The starting design is an antibody Fv modelled on a bacterial HypC/HybG/HupF family hydrogenase formation chaperone. It holds the target's N-terminus between VH and VL, while its loops spread over the neighbouring strands and a helix.

Target: MCLSVPSKVVEIHAGDAATVETMGVQRQVSLALMPEAVELGDYVLIHVGFAMNKIDEADALESLALYQEMIALMDAPHESN

Starting design: VH: EVQLVQSGAEVKKPGSSVKVSCKASGYTKNNHEFHWVRQAPGQSLEWIGYIYPGNRYTDYNQKFKNRATLTVDNPTNTAYMELSSLRSEDTAFYYCVNDIHLVDYWGQGTLVTVSS VL: DIQLTQSPSTLSASVGDRVTITCRASESVYDFFFDNLTWFQQKPGKAPKLLMYAGSVLHSGVPSRFSGSGSGTEFTLTISSLQPDDFATYYCQQELLGTVSFGQGTKVEVK

In silico complex, binder last:
């Protein structure tokens, strides 16, 4: 099934929006579907431009380490965003 | 280790409903999405839909949108798939799949037989 | 919706053969850093097993005779020297834009 990449909340904006960071790349996402309040440094799962729910930091860091390992093994161009 | 255990086989009559459960263990708090997939005997895999336990957001394959309902019970870490208005072509193995990190964990499957 | 088409639908092979299975997507499955394409192996009466992800990265414990290649819309699964344990049905799967689809499957059977 799908690969859900954990993202760190680095800035919270008015209007239920946040900036999240994943492996050095920042994106804006909607917080409209979040079941609870979000704080700076929280890790969230992102789905189609929405934050879906929080995950704990240990879980997020484990997942990110696997993604970084996966990218190192792939024979594809590395794209910086 | 993450483990998904599904409810037992069901025999149903046409026009009835079935509810299959899927209990996940081996993870303290599981907020990763559950998918449901079915496979008629000898046929291809068919995606039914998914649910995010944290916010209960769901999305469905259009084929099942009017008949399938996905729910979760977070205290027990259990996902449910209900399929209504059953027909003989709904006879299949039904699998839950929990998508954690880079790994899909599959339940053992639940055979649902719909016969007149 | 992104449709996945596998070829061939059925393949007859002998132990030691090089086997190639193709999966073609109706749209690119590349997003962010990688291709959102997964390969599964399934034997009769069993749940599918994860074989590889991101088009080419082997899941833990998968023998090195399995390899994946391709990007965007065209993907290939190769078994370099078929073993008795490799007679199974193989599926490609994608998830992009909140929807999931499977290829129709490729059955690898004894010649």
């Amino acid at each position: 099934m799908c690969l859900s990449v954990p993202s760190k909340v680095v800035e919270i904006h008015a209007g239920d929006a946040a900036t999240v960071e994943t492996m050095g790349v920042q994106r804006q996402v909607s917080l409209a579907l979040m079941p609870e309040a979000v704080e700076l440094g929280d890790y969230v799962l992102i789905h189609v431009g929405f934050a879906m729910n929080k995950i704990d930091e240990a879980d997020a860091l484990e997942s990110l380490a696997l993604y970084q390992e996966m990218i190192a093994l792939m024979d594809a161009p590395h794209e910086s965003n | 280790e993450v483990q998904l255990v599904q409810s037992g086989a069901e025999v149903k009559k046409p026009g009835s409903s079935v509810k299959v459960s899927c209990k996940a263990s081996g993870y303290t708090k599981n907020n990763h999405e559950f998918h449901w997939v079915r496979q008629a005997p000898g046929q291809s895999l068919e995606w039914i839909g998914y649910i995010y336990p944290g916010n209960r957001y769901t999305d469905y394959n259009q084929k099942f949108k009017n008949r399938a309902t996905l729910t979760v019970d977070n205290p027990t870490n259990t996902a449910y798939m209900e399929l209504s208005s059953l027909r003989s072509e709904d006879t299949a193995f039904y699998y839950c799949v929990n998508d954690i990190h880079l790994v899909d964990y599959w339940g053992q499957g639940t055979l649902v037989t719909v016969s007149s | 919706d992104i449709q996945l088409t596998q070829s061939p639908s059925t393949l007859s092979a002998s132990v030691g053969d090089r086997v190639t299975i193709t999966c073609r997507a109706s749209e690119s499955v590349y997003d962010f850093f990688f291709d959102n394409l997964t390969w599964f192996q399934q034997k009769p009466g069993k749940a599918p097993k994860l074989l590889m992800y991101a088009g080419s990265v082997l899941h833990s414990g998968v023998p090195s005779r399995f390899s994946g290649s391709g990007s965007g819309t065209e993907f290939t699964l190769t078994i370099s020297s078929l073993q008795p344990d490799d007679f199974a049905t193989y599926y490609c799967q994608q998830e992009l834009l909140g929807t999931v689809s499977f290829g129709q499957g490729t059955k690898v059977e004894v010649k």

All structures and rankings here are predictions, and none has been checked by experiment. Numbering is sequential along each chain. Antibody residues always carry a VH or VL label, so unlabelled residues belong to the target.

Target Met1 sits among VH His35, VH Val97, VH Asp99, VH Asp104, VH Trp106 and CDR-L3. CDR-H2 covers Leu33, His47 and Met52, and CDR-H1 hydrogen bonds to Asp59 and the Lys54 backbone. The tip of CDR-H3 joins CDR-L1 and CDR-L2 along the helix that carries Leu66, Tyr67, Met70 and Met74. Each design is built on and compared with the best so far, called the reference, which is initially the starting design.

The first design changes VH Tyr52 to Lys, replacing a CDR-H2 ring that rests against His47 and Met52. It ranks worse. The lysine still reaches Met52 and adds a hydrogen bond to Asn53, but loses His47. A flat ring probably covers this patch better than a flexible, charged chain.

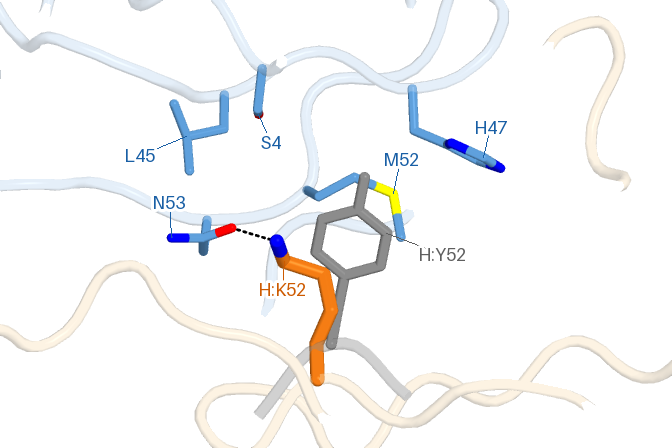
VH Tyr52 to Lys near target His47, Met52 and Asn53, with the old side chain gray, the new one orange and target residues blue. In every panel, a dashed line is a polar contact in that particular model; the description keeps to bonds found in a majority of the models.

VL Tyr30 to Asn alters a CDR-L1 residue with no consistent target contact. The result is a worse ranking. The asparagine makes no lasting contact either, but nearby VL Phe32 loses Thr22 and VL Phe33 loses Ile71. The tyrosine may help position its neighbours, since direct contacts cannot explain the drop.

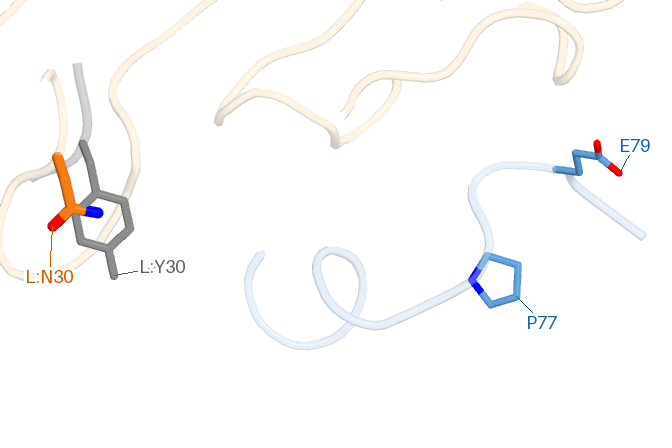
VL Tyr30 to Asn, shown with target Pro77 and Glu79.

In CDR-H2, VH Tyr57 to Gln replaces a ring lying on Leu33 and Met52. This design ranks far worse, and the complex can no longer be placed reliably enough to read its contacts. Both partners are hydrophobic, so a polar amide is plausibly a poor substitute for the ring's broad face.

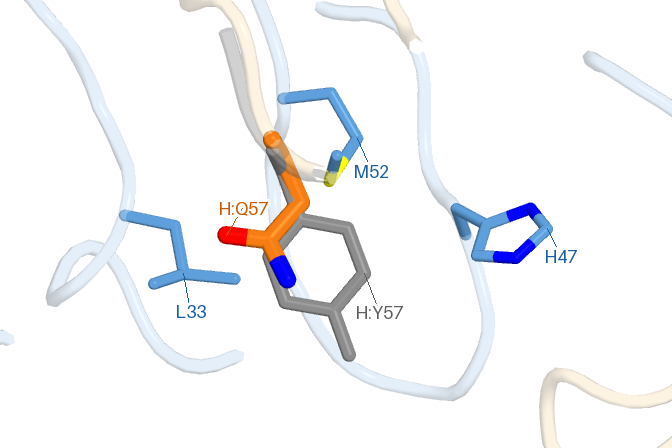
VH Tyr57 to Gln, with target Leu33, His47 and Met52.

VL Phe33 to Thr shortens a CDR-L1 side chain that spans Met23, Val25 and Ile71. It ranks below the reference. Threonine only grazes Ile71, and CDR-H3 also loses contact with Ser63 and Met70. The small side chain seems unable to bridge the target's strand region and helix.

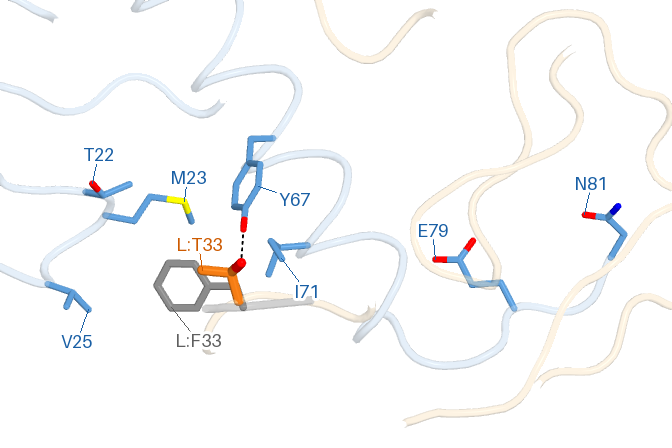
VL Phe33 to Thr, near target Met23, Val25 and Ile71.

Next door, VL Phe34 to Lys changes a residue touching Leu3, Val5, Tyr67, Met70 and Met74. The ranking is about the same, and the mutation is not kept. Lysine gives up Leu3 and Val5 but retains the helix contacts, while the VL Phe32 backbone gains a hydrogen bond to Tyr67. Its long hydrocarbon stem can apparently stand in for much of the ring.

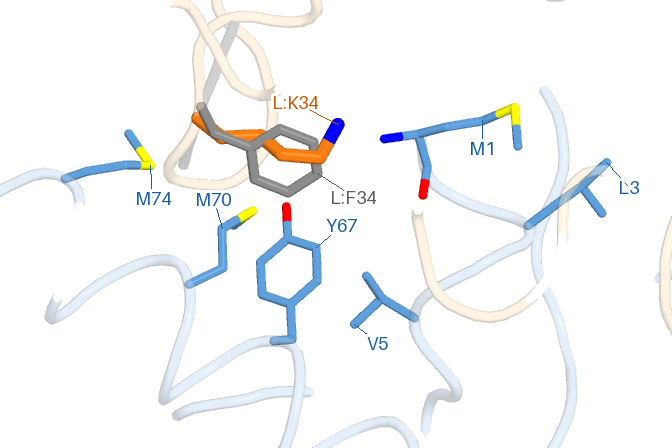
VL Phe34 to Lys, with target Leu3, Val5, Tyr67, Met70 and Met74.

VL Phe34 to Pro replaces the same ring between the target's N-terminal segment and helix. This one ranks worse. Proline touches Met70, Ile71 and Met74 but misses Tyr67, and VL Phe33 shifts from Val25 toward Val5 and Tyr67. Given that lysine is tolerated, the likely trouble is proline's short reach or its constraint on the backbone.

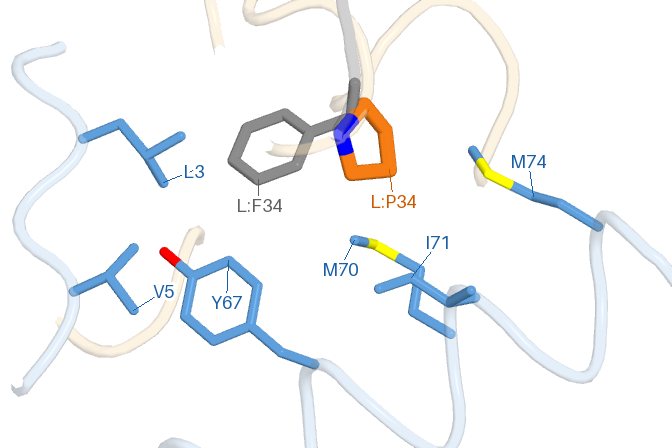
VL Phe34 to Pro, with target Tyr67, Met70, Ile71 and Met74.

VH Asn31 to Phe removes a CDR-H1 amide that hydrogen bonds to the Lys54 backbone. The design comes out roughly level, so the reference stays. The old bond goes, and the new residue's backbone bonds to Asn53. The ring finds no steady packing, which suggests an even trade.

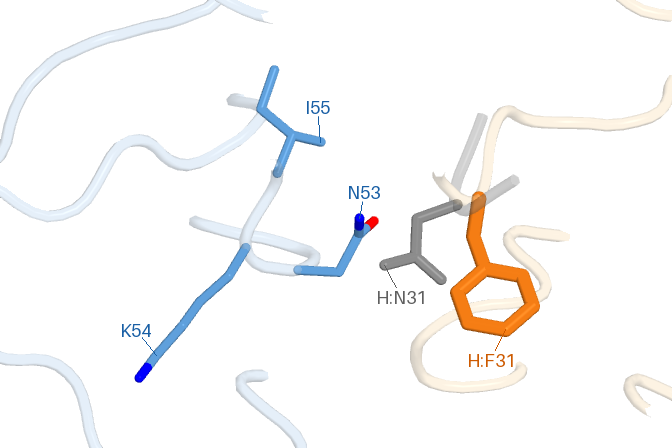
VH Asn31 to Phe, beside target Asn53, Lys54 and Ile55.

A combined design changes VH His35 to Met, VH Val97 to Tyr, VH Asp104 to Met and VL Glu95 to Met. The original VH residues all touch Met1, with the aspartate also bonding to its backbone, and the glutamate touches Cys2. The ranking hardly moves, and the set is dropped. None of the new VH residues holds a target contact, but VL Met95 settles against Met1 and Leu3. That hydrophobic packing may offset the losses, although the individual effects cannot be separated.

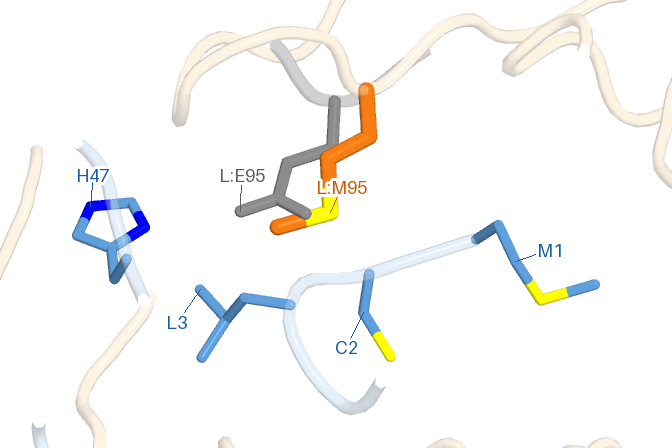
VL Glu95 to Met, with target Met1, Cys2 and Leu3.

Another design combines VH Tyr27 to Leu, VH His32 to Asn, VL Ser56 to Glu and VL Gly98 to Leu. Both original VH residues hydrogen bond to Asp59, while the serine skims Met74 and the glycine skims His47 and Val48. Together the mutations rank worse. VL Glu56 now rests on Met74 and VL Leu98 on His47, but both VH positions disengage. Losing their bonds to Asp59 plausibly costs more than the added packing returns.

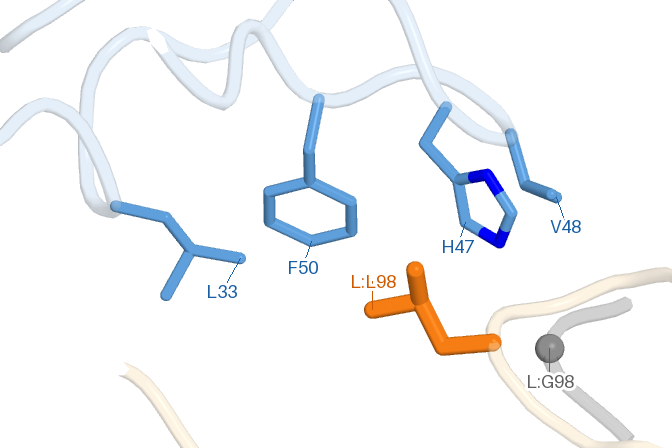
VL Gly98 to Leu, near target His47 and Val48.

VH Asp104 to Phe changes only the CDR-H3 residue that touches Met1 and bonds to its backbone. The design ranks worse. The ring still meets Met1, but the hydrogen bond is gone and VH Asp99 loses its hold on Cys2. Methionine at this position is tolerated in the earlier combination, so the acid is not indispensable. A rigid ring may disturb the pocket, or the lost bond may need compensation elsewhere.

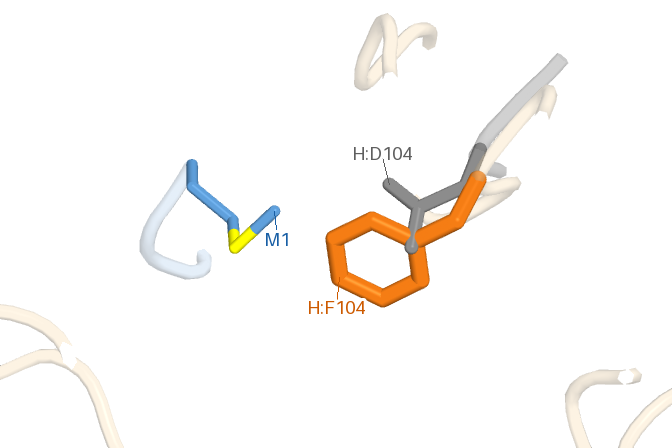
VH Asp104 to Phe, beside target Met1.

VH Tyr57 to Met, VH His101 to Asn, VH Leu102 to Tyr and VL Glu95 to Val come as a set. In the reference, the tyrosine covers Leu33 and Met52, and the glutamate touches Cys2. The histidine bonds to Asp59 and Ser63, and the leucine lies against Leu3, Leu66, Tyr67 and Met70. The set ranks far worse, with no dependable binding geometry. Disturbing several parts of the interface at once may be too much, and no single mutation can be blamed.

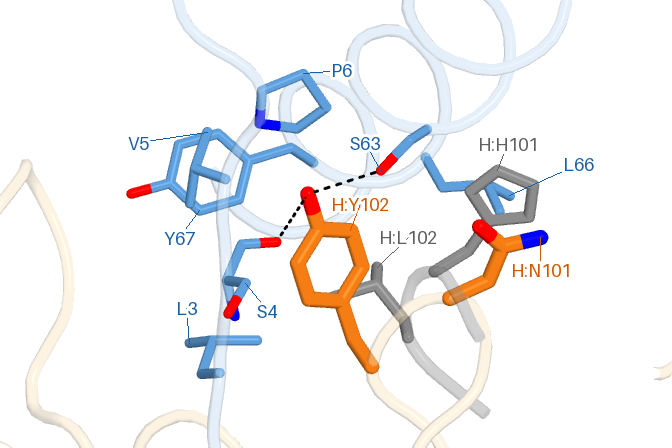
VH Leu102 to Tyr and VH His101 to Asn, with target Leu3, Ser63, Leu66 and Tyr67.

VH Asn31 to Tyr again replaces the amide bonded to the Lys54 backbone. It ranks better and becomes the reference. Tyrosine lies against Leu45, Ile55 and Asp59, and hydrogen bonds to Asp59 and the Asp56 backbone. Since phenylalanine brings no gain here, the hydroxyl is the likely difference, anchoring the ring where it can also pack.

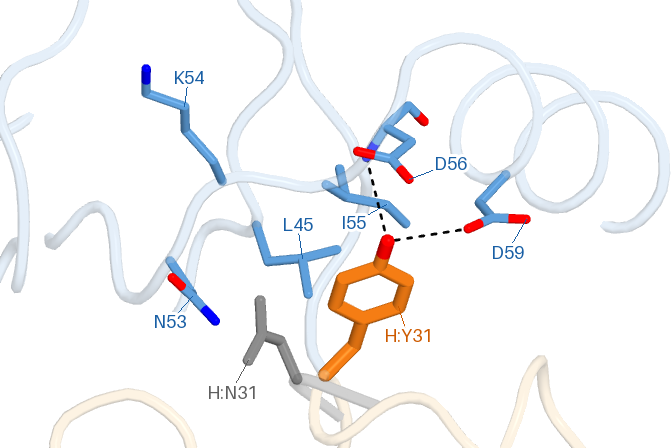
VH Asn31 to Tyr, with target Leu45, Ile55, Asp56 and Asp59.

On that background, a design changes VH Tyr31 to Phe, VH Tyr52 to Gly, VH Asp99 to Gly and VH Leu102 to Phe. VH Tyr31 has the contacts just described, while the others touch Met52, Met1 and the helix at Leu66, Tyr67 and Met70, respectively. The ranking is far worse, and the antibody's placement becomes uncertain. The missing hydroxyl could contribute, as could the glycines, which remove side chains and loosen loops.

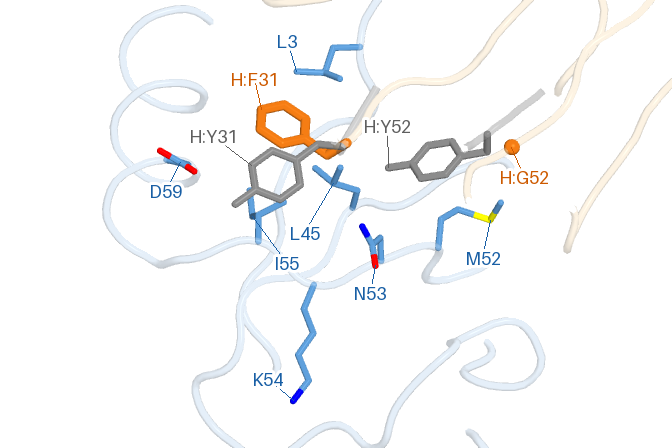
VH Tyr31 to Phe and VH Tyr52 to Gly, with target Leu45, Met52, Ile55 and Asp59.

VH Tyr52 to Phe takes the hydroxyl off a ring that touches Met52 in the current reference. This ranks better and is carried forward alongside VH Tyr31. Phenylalanine contacts both His47 and Met52, while VL Phe32 trades Val25 for Val5. Taken with the lysine result, this suggests that the site prefers a nonpolar ring, which may seat more easily without a hydroxyl to accommodate.

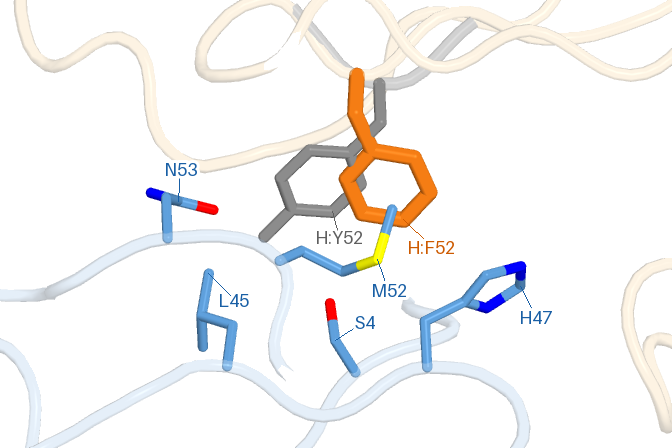
VH Tyr52 to Phe, beside target His47 and Met52.

At the CDR-H3 tip, VH His101 to Phe replaces a residue that now leans on Ser63 and Leu66. There is little change in rank, so histidine stays. The new ring touches Ile55 and Ser63, apparently exchanging one hydrophobic partner for another without net benefit.

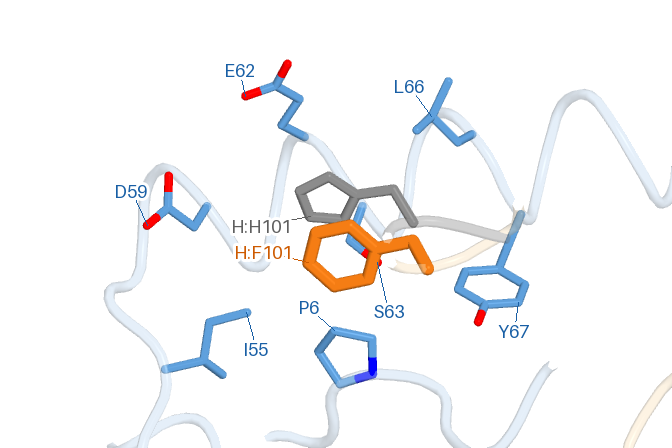
VH His101 to Phe, with target Ile55, Ser63 and Leu66.

The next design makes VH Asn30 to Glu, VH Tyr31 to Phe, VL Phe32 to Trp and VL Thr38 to Val. The asparagine and threonine only brush Asn53 and Met1, respectively. VH Tyr31 nestles by Leu45 and Ile55 and bonds to Asp56 and Asp59, while VL Phe32 touches Val5, Thr22 and Arg27. It ranks worse than the reference. VL Trp32 keeps the same partners, but the other mutated residues have no stable contact. The disengaged VH Phe31 fits the idea of a hydroxyl anchor, though this design does not isolate it.

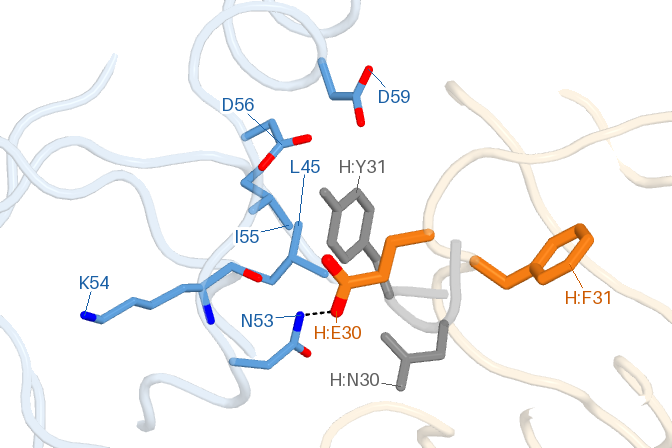
VH Tyr31 to Phe and VH Asn30 to Glu, with target Asn53, Ile55, Asp56 and Asp59.

Another set consists of VH His32 to Tyr, VH Tyr57 to Phe, VH Asp99 to Pro and VH His101 to Phe. Beforehand, VH His32 only grazes Cys2 and Leu45, and VH Tyr57 covers Leu33 and Met52. VH Asp99 bonds to the backbone of Met1 and Cys2, and VH His101 touches Ser63 and Leu66. The design ranks better, and the whole set is kept.

VH Tyr32 now rests on Cys2, VH Phe57 keeps its partners, and VH Pro99 fits against Met1 and Cys2 without the old hydrogen bonds. VL Glu95 gains a bond to the Cys2 backbone, and VH Phe101 lies along Asp59, Glu62, Ser63 and Leu66. Closer packing may explain the gain. Because VH His101 to Phe is neutral alone, the benefit presumably comes from the other mutations or from their combination with it.

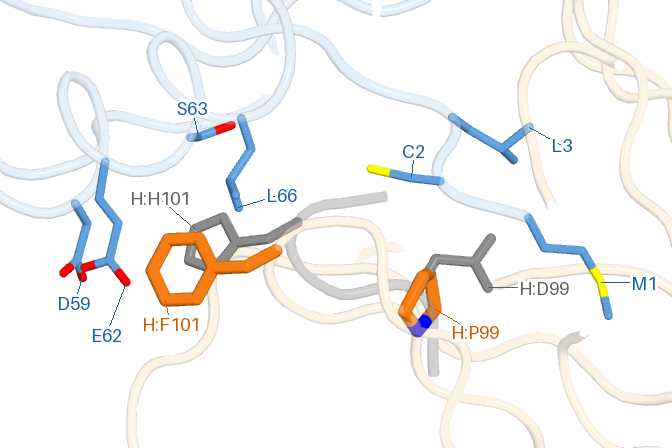
VH His101 to Phe and VH Asp99 to Pro, with target Met1, Cys2, Asp59, Glu62, Ser63 and Leu66.

That design is the best overall, ranking far better than the start, with a confidently predicted interface. It carries VH Tyr31, VH Tyr32, VH Phe52, VH Phe57, VH Pro99 and VH Phe101, and VL is unchanged.

Final design: VH: EVQLVQSGAEVKKPGSSVKVSCKASGYTKNYYEFHWVRQAPGQSLEWIGYIFPGNRFTDYNQKFKNRATLTVDNPTNTAYMELSSLRSEDTAFYYCVNPIFLVDYWGQGTLVTVSS VL: DIQLTQSPSTLSASVGDRVTITCRASESVYDFFFDNLTWFQQKPGKAPKLLMYAGSVLHSGVPSRFSGSGSGTEFTLTISSLQPDDFATYYCQQELLGTVSFGQGTKVEVK

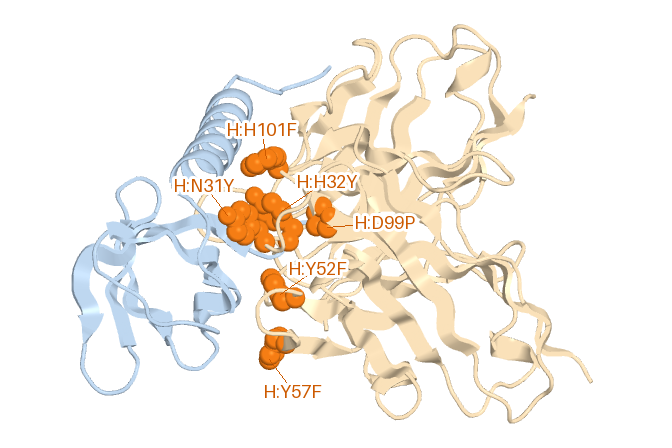
The final complex, with the target pale blue, the antibody pale orange and side chains that differ from the start as orange spheres.

For this target, the predictions favor a binder that encloses Met1 and Cys2 with close packing and offers hydrogen bonds to their backbone. Here VH Tyr32, VH Val97, VH Pro99 and VH Trp106 supply packing, while VH His35, VH Asp104 and VL Glu95 supply the bonds. The acidic edge at Asp56 and Asp59 suits hydrogen bond donors and positive charge. Tyrosine at VH 31 is the best supported choice, and the unchanged VH Lys29 forms modelled salt bridges there.

Over Leu33, His47 and Met52, the predictions favor aromatic rings at VH 52 and VH 57, with phenylalanine preferred at the former. Along the helix they favor side chains with enough nonpolar reach, such as VH Leu102, VL Phe33 and VL Phe34, although lysine can replace the last. The substitutions to avoid are lysine or glutamine in place of those CDR-H2 rings, a small residue at VL 33, proline at VL 34 and phenylalanine at VH 104. VL Tyr30 is also worth keeping, even though it makes no steady contact with the target.